Engineer: The feature that stands out on this target is a phenylalanine on a helix, which the binder surrounds with greasy side chains from both of its own helices. The target is a VWFA domain-containing protein from Bacillota, and the binder is a 63-residue minibinder. These are the two starting sequences.

Target sequence: MSTIDLRKKIVQFTLEKKQLTGVTARVGVVLDISGSMRDLYARGIVQEVVERILAVACKFDDNGSLDVWVYDNEFSRLPPVTERDFEQYVQRHILKNPSIHKFGRNNEPPVMEDVIRKYTKEDKDSTPVFIIFINDGGVLKLTKKVIMKAAVQPIFWQFVGIGNSDFEVLEGLDNMTGRVVDNADFVHLDRIERVSDDELYDRLLNEFPHWLKAAKDKRILRA

Starting binder sequence: SLLRATIPDLQRMVREFRREVEDDERNSGDRSPEAQERRARRRNLLARGEAELAELEALDRAQ

Structure prediction before any mutation:
Amino acid sequence: MSTIDLRKKIVQFTLEKKQLTGVTARVGVVLDISGSMRDLYARGIVQEVVERILAVACKFDDNGSLDVWVYDNEFSRLPPVTERDFEQYVQRHILKNPSIHKFGRNNEPPVMEDVIRKYTKEDKDSTPVFIIFINDGGVLKLTKKVIMKAAVQPIFWQFVGIGNSDFEVLEGLDNMTGRVVDNADFVHLDRIERVSDDELYDRLLNEFPHWLKAAKDKRILRA
Amino acid sequence: SLLRATIPDLQRMVREFRREVEDDERNSGDRSPEAQERRARRRNLLARGEAELAELEALDRAQ
């Protein structure tokens, strides 16, 4: 029994509890690689995050595939990861790849626009998109504008703030008005490496089912 | 091992869900067909979770 197989059992129980069995979704993870993230990459914490989120993709995606981006002041779209090809993914595709811009400053809108482009122009599909967006600091205020623009798209943005930082912009997501649906959520995990798998999946999947229903009601998703 | 790390997570999930199911059954006055079906689905999920946990615990003991 592989490590991913055990994580998939925990995900499956969480999905059944939240009545998300039978949901098909495309899953992506957007990983902060700014300078402050250097230690978390070196300690293998980001590799573990990829593995934990891959278990969600294995249950939601028909191909068991997780799309991956990294960003700082630039961004890179990386090869997707599967349960057959996850070992040392971060080392192989990010840390040992000199083509990947890394350890600069944060700039969220460009990578968010690339996520939107992938799923609404390149690979247009009626299937919902679940994006887990991982960052260790505040995001630019313009991030809210991208979220507002994306509210008519079949994309739900699950933001995860890690570490002990000020997340004022992301904490303000609940106060946003003028969207057809609430297409984003924010959770703060001070020490993500210390959060159990069951708590992580419970928190990641808390708002997605509410968005699925609201997006169907507003005809963003087909019934 | 990963098996030994996973069992406590599933134990906690099943224990907490059992409390939720039992509380809902004790405190719910809603007798609608929808509420009864919801309670039945949650009871069945709990039983499956308990069976999965028992299987993992048996595998751990066999090692």

What holds the starting complex together?

Analyst: The phenylalanine is the target's Phe13. The binder's Met13, Val14 and Phe17, on its first helix, and Leu45, on its second, all pack against it. Around that core, the binder's Leu2, Leu3 and Thr6 lie along the target's Leu6, with Thr6 also reaching Ile10. Charged pairs frame the site: binder Arg12 with target Asp198, binder Glu20 with target Lys17, binder Arg48 with target Glu16, and binder Glu52 with target Lys9. All of this is modelled: the structures are computed, and every change in binding discussed here is a prediction, not a measurement.

Engineer: The first variant carries two substitutions on the binder's first helix, threonine 6 to methionine and aspartate 9 to tyrosine. Thr6 packs on the target's Leu6 and Ile10. Asp9 hydrogen-bonds to the backbone of target Asp197 and packs on Asp198, though its negative charge sits close to both of those aspartates. What happens?

Analyst: The pair is predicted to destabilize the complex strongly, so the starting design remains the current lead. The model settles on no reliable pose, so the new contacts can't be read. Both replacements are much larger, and crowding is a possible cause, but the two effects can't be separated.

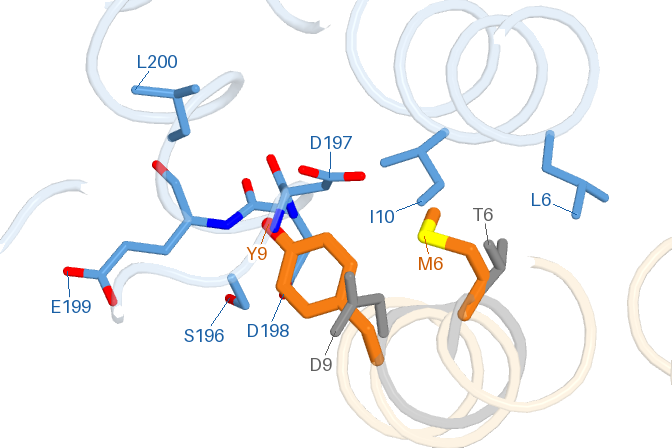
Threonine 6 to methionine and aspartate 9 to tyrosine, laid onto the earlier pose near target Leu6, Ile10, Asp197 and Asp198; the old side chains are gray, the new ones orange and the target's residues blue. Dashes in these pictures mark polar contacts in a single prediction; the text counts only contacts that most of the models share.

Engineer: Next come arginine 12 to lysine, on the first helix, and glycine 49 to phenylalanine, on the second. Arg12 hydrogen-bonds to target Ser196 and forms a salt bridge with Asp198. Gly49 only grazes Phe13. Does this variant hold up?

Analyst: Predicted binding is weaker, and the current lead is unchanged. Again there is no trustworthy pose. Lysine keeps the positive charge, so lost charge is not an obvious explanation; the bulk of a phenylalanine in place of glycine may matter more, but the pairing leaves that open.

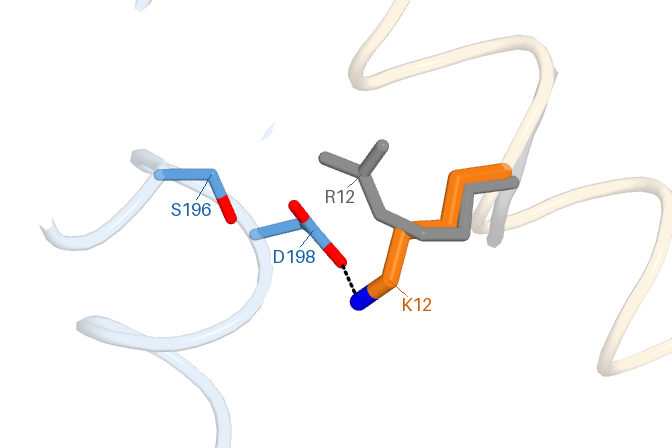
Arginine 12 to lysine, with target Ser196 and Asp198.

Engineer: Now two substitutions at the margins of the second helix: arginine 41 to asparagine and leucine 59 to isoleucine. Arg41 makes slight contact with target Gln19, and Leu59 has a similarly light touch on Met1. Is the edge forgiving?

Analyst: Not in this case. The variant is expected to be a weaker binder, and the lead stays put. The old contacts are too slight to explain the drop, and the new placement is too uncertain to help.

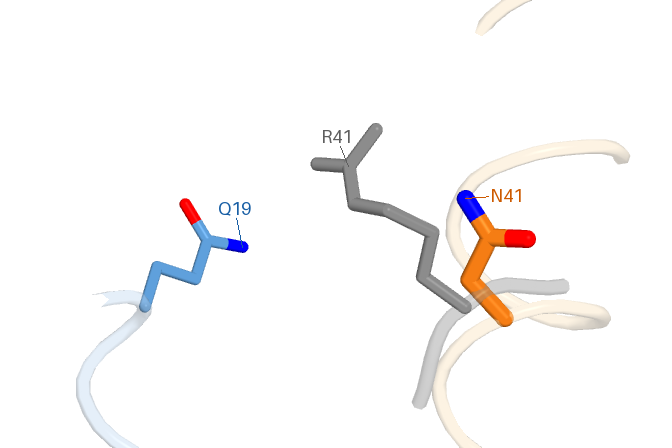
Arginine 41 to asparagine, with target Gln19.

Engineer: Back to the first helix, with leucine 10 to valine and methionine 13 to leucine. Leu10 lightly touches Phe13. Met13 is more deeply involved, packing on target Ile10, Phe13, Thr14 and Asp198. Both replacements stay hydrophobic, so is that enough?

Analyst: It appears not: the modelled interface deteriorates sharply, and the variant is set aside. No dependable pose emerges. Valine is shorter than leucine and may reach Phe13 less well, but the change at Met13 could equally be responsible.

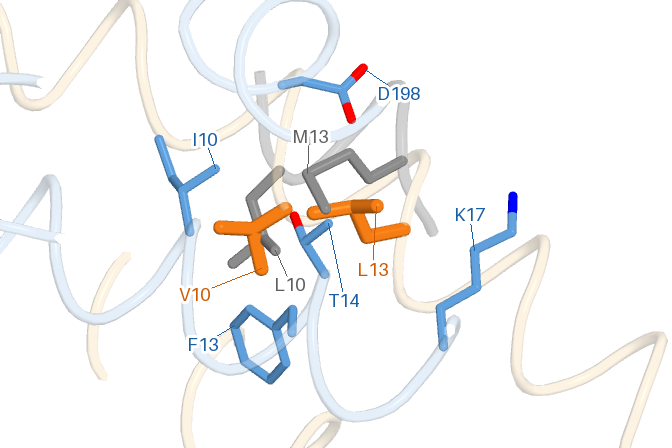
Leucine 10 to valine and methionine 13 to leucine, with target Ile10, Phe13, Thr14, Lys17 and Asp198.

Engineer: The following variant pairs isoleucine 7 to valine with glutamate 52 to threonine. Ile7, on the first helix, has no steady contact with the target. Glu52, on the second, packs on Lys9 and forms a salt bridge with it. What does giving up that charge do?

Analyst: Predicted binding is stronger, and both substitutions carry forward into the new current lead. Thr52 still packs on Lys9, without the salt bridge, and the binder's Leu59 now packs on Met1. The contacts don't really explain the gain; they suggest only that this salt bridge is dispensable.

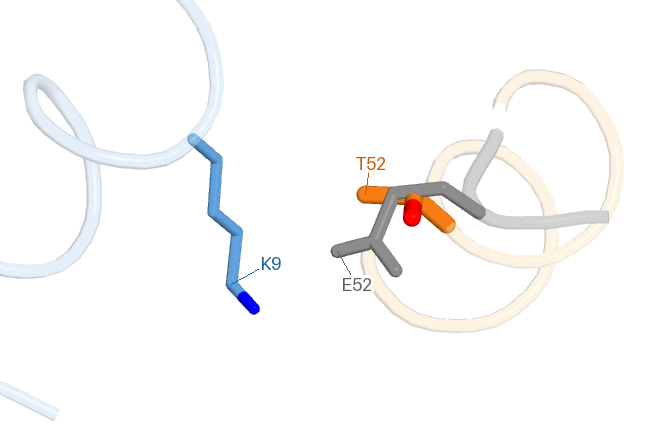
Glutamate 52 to threonine, with target Lys9.

Engineer: On that lead, glycine 49 becomes valine and glutamate 55 becomes aspartate, both on the second helix. Gly49 sits lightly against Phe13, and Glu55 forms a salt bridge with Lys9. Does the shorter acid still serve?

Analyst: The variant is predicted to be very harmful, and the lead is kept. The pose is unreliable. Aspartate keeps the negative charge but is shorter, so it may not reach Lys9 as well; added bulk at position 49 is an equally open suspect.

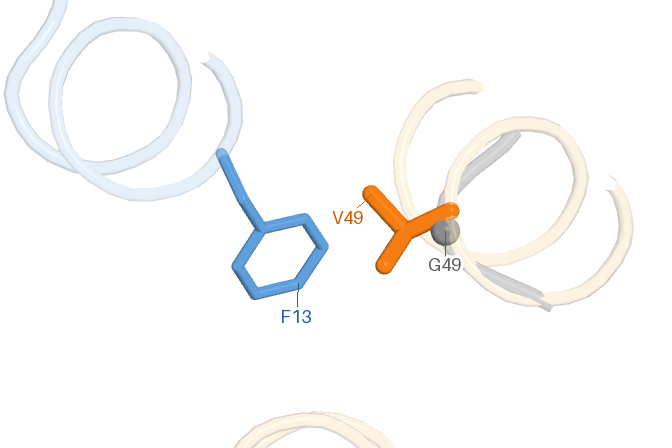
Glycine 49 to valine, laid onto the earlier pose beside target Phe13.

Engineer: A single substitution now: methionine 13 to phenylalanine. Met13 still packs on target Ile10, Phe13, Thr14 and Asp198. Might an aromatic ring suit a site with a phenylalanine at its center?

Analyst: The prediction is a large loss of binding, so Met13 stays. With nothing else changed, the effect belongs to this position. No confident placement shows where the ring goes, but a rigid, bulky ring probably fits this crowded spot less well than methionine's flexible chain.

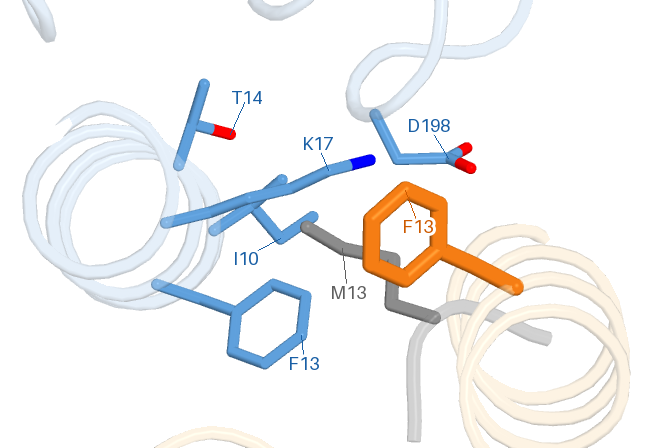
Methionine 13 to phenylalanine, with target Ile10, Phe13, Thr14, Lys17 and Asp198.

Engineer: Then methionine 13 to leucine again, this time with arginine 48 to histidine. Met13's contacts are as before, and Arg48, on the second helix, forms a salt bridge with target Glu16.

Analyst: This too is predicted to destabilize the complex severely, and the lead does not move. The model offers no firm pose. Histidine is often uncharged near neutral pH, so the pairing with Glu16 may weaken, though the leucine at position 13 may share the blame.

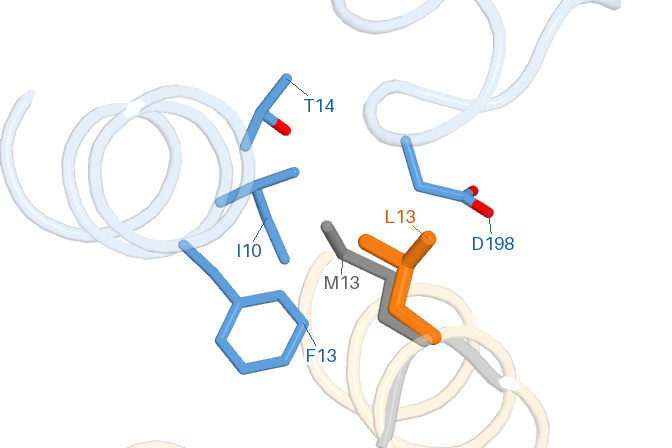
Methionine 13 to leucine, laid onto the earlier pose with target Ile10, Phe13, Thr14 and Asp198.

Engineer: Arginine 12 to proline comes next, together with leucine 56 to methionine. In the current lead Arg12 keeps its salt bridge with Asp198, and Leu56, on the second helix, packs on Lys9.

Analyst: Predicted binding is far weaker, and neither substitution is kept. The binder adopts a different pose, in which Pro12 has no steady contact and Met56 packs on Phe13 instead of Lys9. Proline carries no charge and tends to break helices, which could account for much of this, but the methionine can't be cleared.

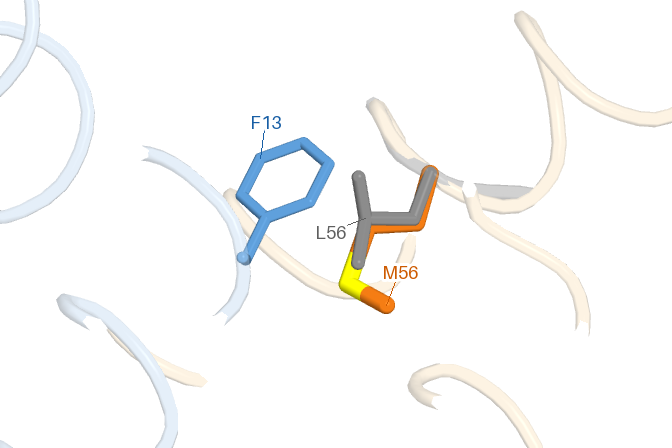
Leucine 56 to methionine, with the old binder laid onto the new pose, near target Phe13.

Engineer: Arginine 12 to methionine, alone, tests the same position without proline's effect on the helix. The residue at stake is still the partner of Asp198.

Analyst: On its own, the substitution is expected to make a much weaker binder, and Arg12 remains in the lead. The pose is too uncertain to give new contacts. Methionine is uncharged and can't pair with Asp198, which is the likeliest reason.

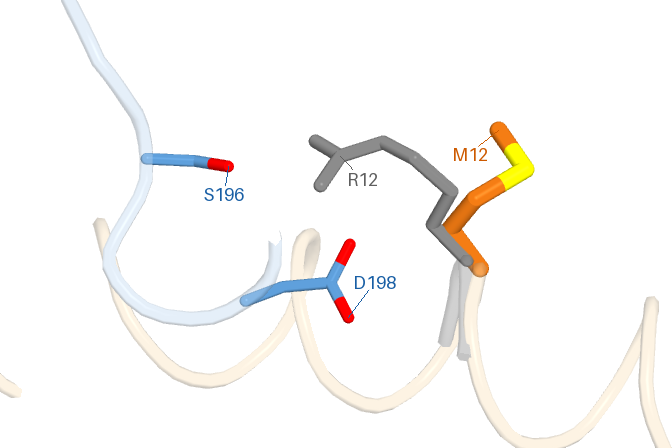
Arginine 12 to methionine, with target Ser196 and Asp198.

Engineer: Two small changes on the second helix follow: glycine 49 to alanine and threonine 52 to serine. Gly49 brushes Phe13, and Thr52 packs on Lys9. Each differs by a single methyl group.

Analyst: Small as they are, together they are predicted to be strongly harmful, and the lead stands. There is no reliable pose to inspect. Serine lacks threonine's methyl group and may pack less well on Lys9, but the alanine may be at fault instead.

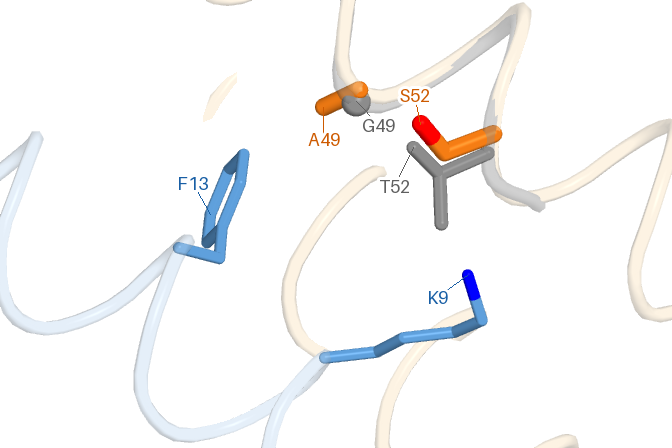
Glycine 49 to alanine and threonine 52 to serine, laid onto the earlier pose near target Lys9 and Phe13.

Engineer: Leucine 45 to isoleucine stands alone in the next variant. Leu45, on the second helix, packs on Phe13, Glu16 and Lys17. The two side chains have the same atoms, only branched differently. Does that matter?

Analyst: Here it matters a great deal: the modelled interface improves by a wide margin, and Ile45 joins the current lead. It keeps Phe13 and Glu16 but loses Lys17. Elsewhere, the binder's Leu10 now packs on Phe13 and Leu56 on Met1. Isoleucine's shape may let the neighbors settle better, though the contacts alone hardly account for so large a gain.

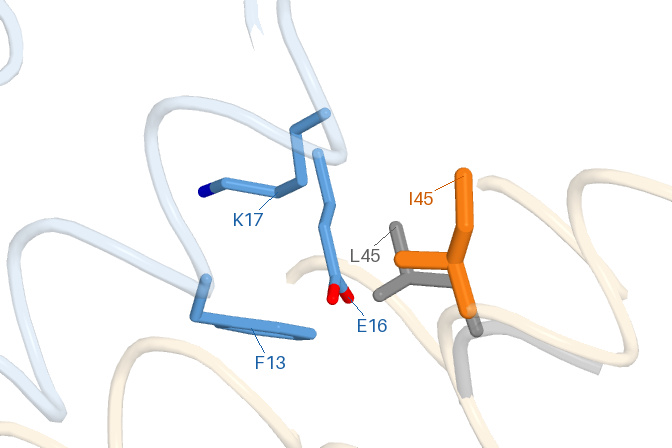
Leucine 45 to isoleucine, with target Phe13, Glu16 and Lys17.

Engineer: At the start of the first helix, leucine 2 to lysine. Leu2 packs on target Thr3, Leu6 and Arg7.

Analyst: The substitution is predicted to be very harmful, so Leu2 is retained. Lys2 packs only on Thr3. The binder's Leu56 picks up Leu6, but Leu10 loses Phe13. A positive charge near Arg7 is probably unwelcome, since like charges repel.

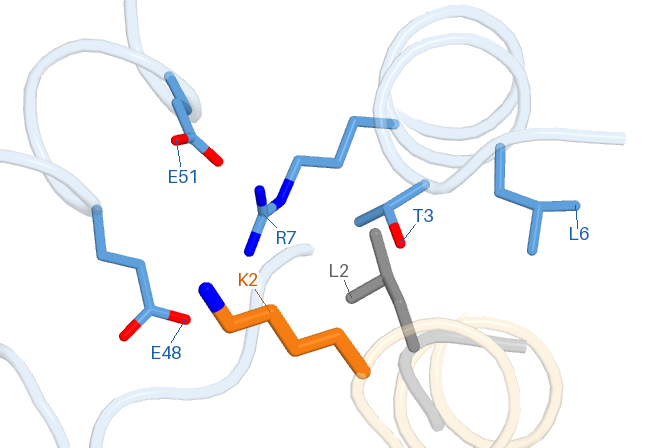
Leucine 2 to lysine, with target Thr3, Leu6, Arg7, Glu48 and Glu51.

Engineer: Phenylalanine 17 to valine and glutamate 55 to serine come as a pair. Phe17, on the first helix, packs on Phe13 and Lys17; Glu55, on the second, holds a salt bridge with Lys9.

Analyst: A large drop in binding is predicted, and the lead is unchanged. The pose shifts. Val17 still packs on Phe13 and Lys17, while Ser55 has no steady contact. Serine can't replace the charge facing Lys9, and valine offers less surface than phenylalanine; either could contribute.

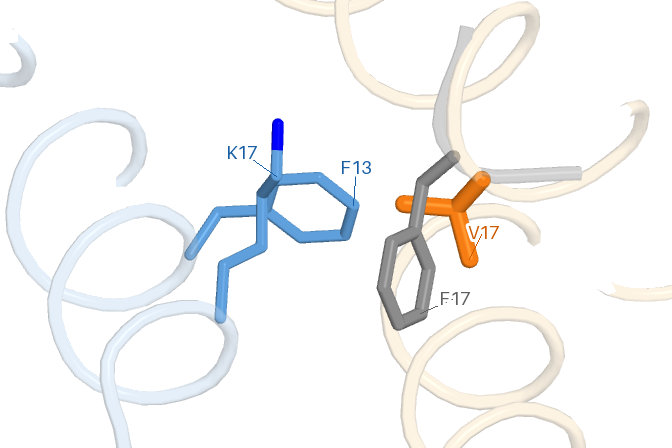
Phenylalanine 17 to valine, with target Phe13 and Lys17.

Engineer: Away from the interface, serine 28 to alanine in the loop and glutamine 36 to valine on the second helix. Neither old residue has a steady contact with the target.

Analyst: This variant is predicted to be harmless but no help: binding is about the same, so the lead keeps Ser28 and Gln36. The new residues don't contact the target steadily either, which fits the flat result.

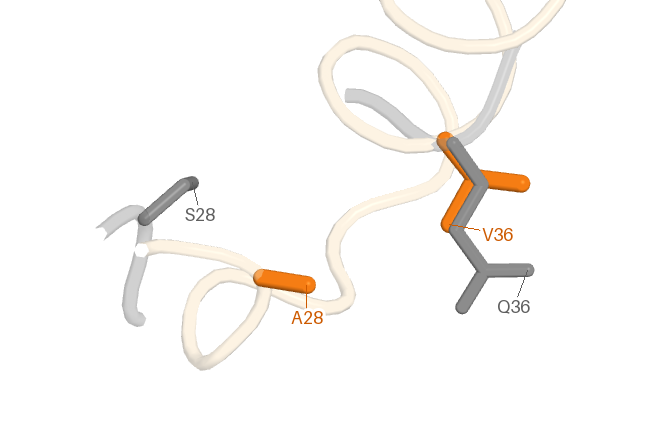
Serine 28 to alanine and glutamine 36 to valine, with the old binder laid onto the new pose; no target residue is close enough to be drawn.

Engineer: Two changes on the first helix: leucine 2 to glutamine and aspartate 9 to isoleucine. Leu2 packs on Thr3, Leu6 and Arg7. Asp9 hydrogen-bonds to the backbone of Asp197 and packs on Asp198, with its charge near both aspartates.

Analyst: The pair is predicted to be helpful, and both substitutions enter the new current lead. Gln2 keeps all three packing partners and adds a hydrogen bond to Arg7. Ile9 packs on Ile10, Ser196 and Asp198. Leu56 gains Leu6, while Leu10 loses Phe13. Removing a negative charge beside two aspartates is a plausible benefit, but the credit can't yet be divided.

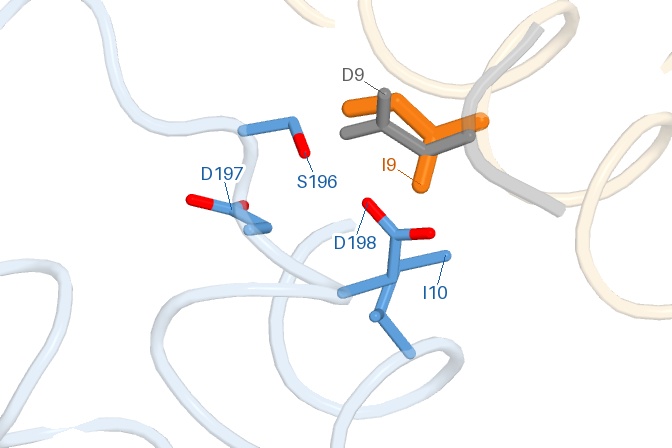
Aspartate 9 to isoleucine, with target Ile10, Ser196, Asp197 and Asp198.

Engineer: Isoleucine 9 back to aspartate, then, along with glutamine 36 to valine. Ile9 packs on Ile10, Ser196 and Asp198; Gln36 still touches nothing on the target.

Analyst: The complex is predicted to be much less stable, so Ile9 stays. Asp9 regains its hydrogen bond to the backbone of Asp197 but loses Ile10 and again crowds its charge against Asp197 and Asp198. Gln2 also loses Leu6 and its hydrogen bond to Arg7. Val36 has no steady contact, and the same change was harmless in an earlier pair, so the return of the like charge is the likelier cause.

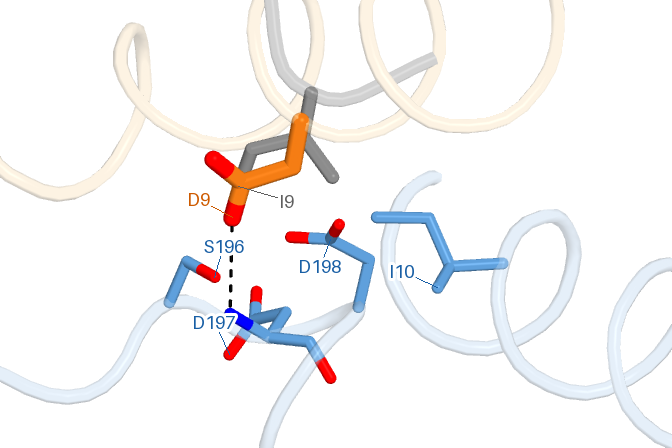
Isoleucine 9 to aspartate, with target Ile10, Ser196, Asp197 and Asp198.

Engineer: Which design comes out best overall?

Analyst: The current lead, with Gln2, Val7, Ile9, Ile45 and Thr52. It is predicted to bind far more strongly than the starting design, and its modelled pose is confident.

Best binder sequence: SQLRATVPILQRMVREFRREVEDDERNSGDRSPEAQERRARRRNILARGEATLAELEALDRAQ

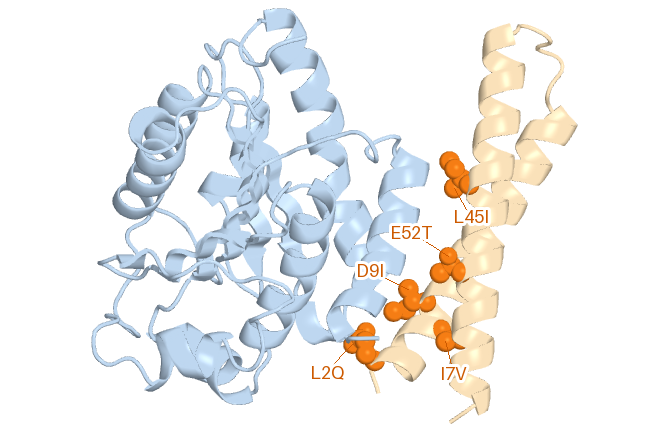
The whole final complex, with the target in pale blue, the binder in pale orange and the side chains that differ from the start as orange spheres.

Engineer: So what does this target want from a binder?

Analyst: The predictions favor a greasy core around the target's Phe13 with well-matched shapes. Position 13 should stay methionine: phenylalanine fails alone, and leucine fails in two pairs. Position 45 prefers isoleucine to leucine, the clearest single gain. Phe17 looks worth keeping, though valine was tried only alongside another change.

At the rim, charge should match the neighborhood. Position 12 needs arginine facing Asp198; methionine fails alone, while lysine and proline fail in company. Position 9, near Asp197 and Asp198, favors isoleucine over aspartate, but tyrosine fared badly there in a pair, so greasiness alone is no guarantee. Near Arg7, position 2 should avoid lysine; glutamine is well accommodated, though its own contribution isn't isolated.

On the second helix, threonine at position 52 suits Lys9 without a salt bridge. Glu55 and Arg48 are best left to pair with Lys9 and Glu16, and Gly49 is best left as glycine, but every change at those three positions came with another, so that advice is tentative. Positions 28 and 36, which lack steady contacts, offer little to gain.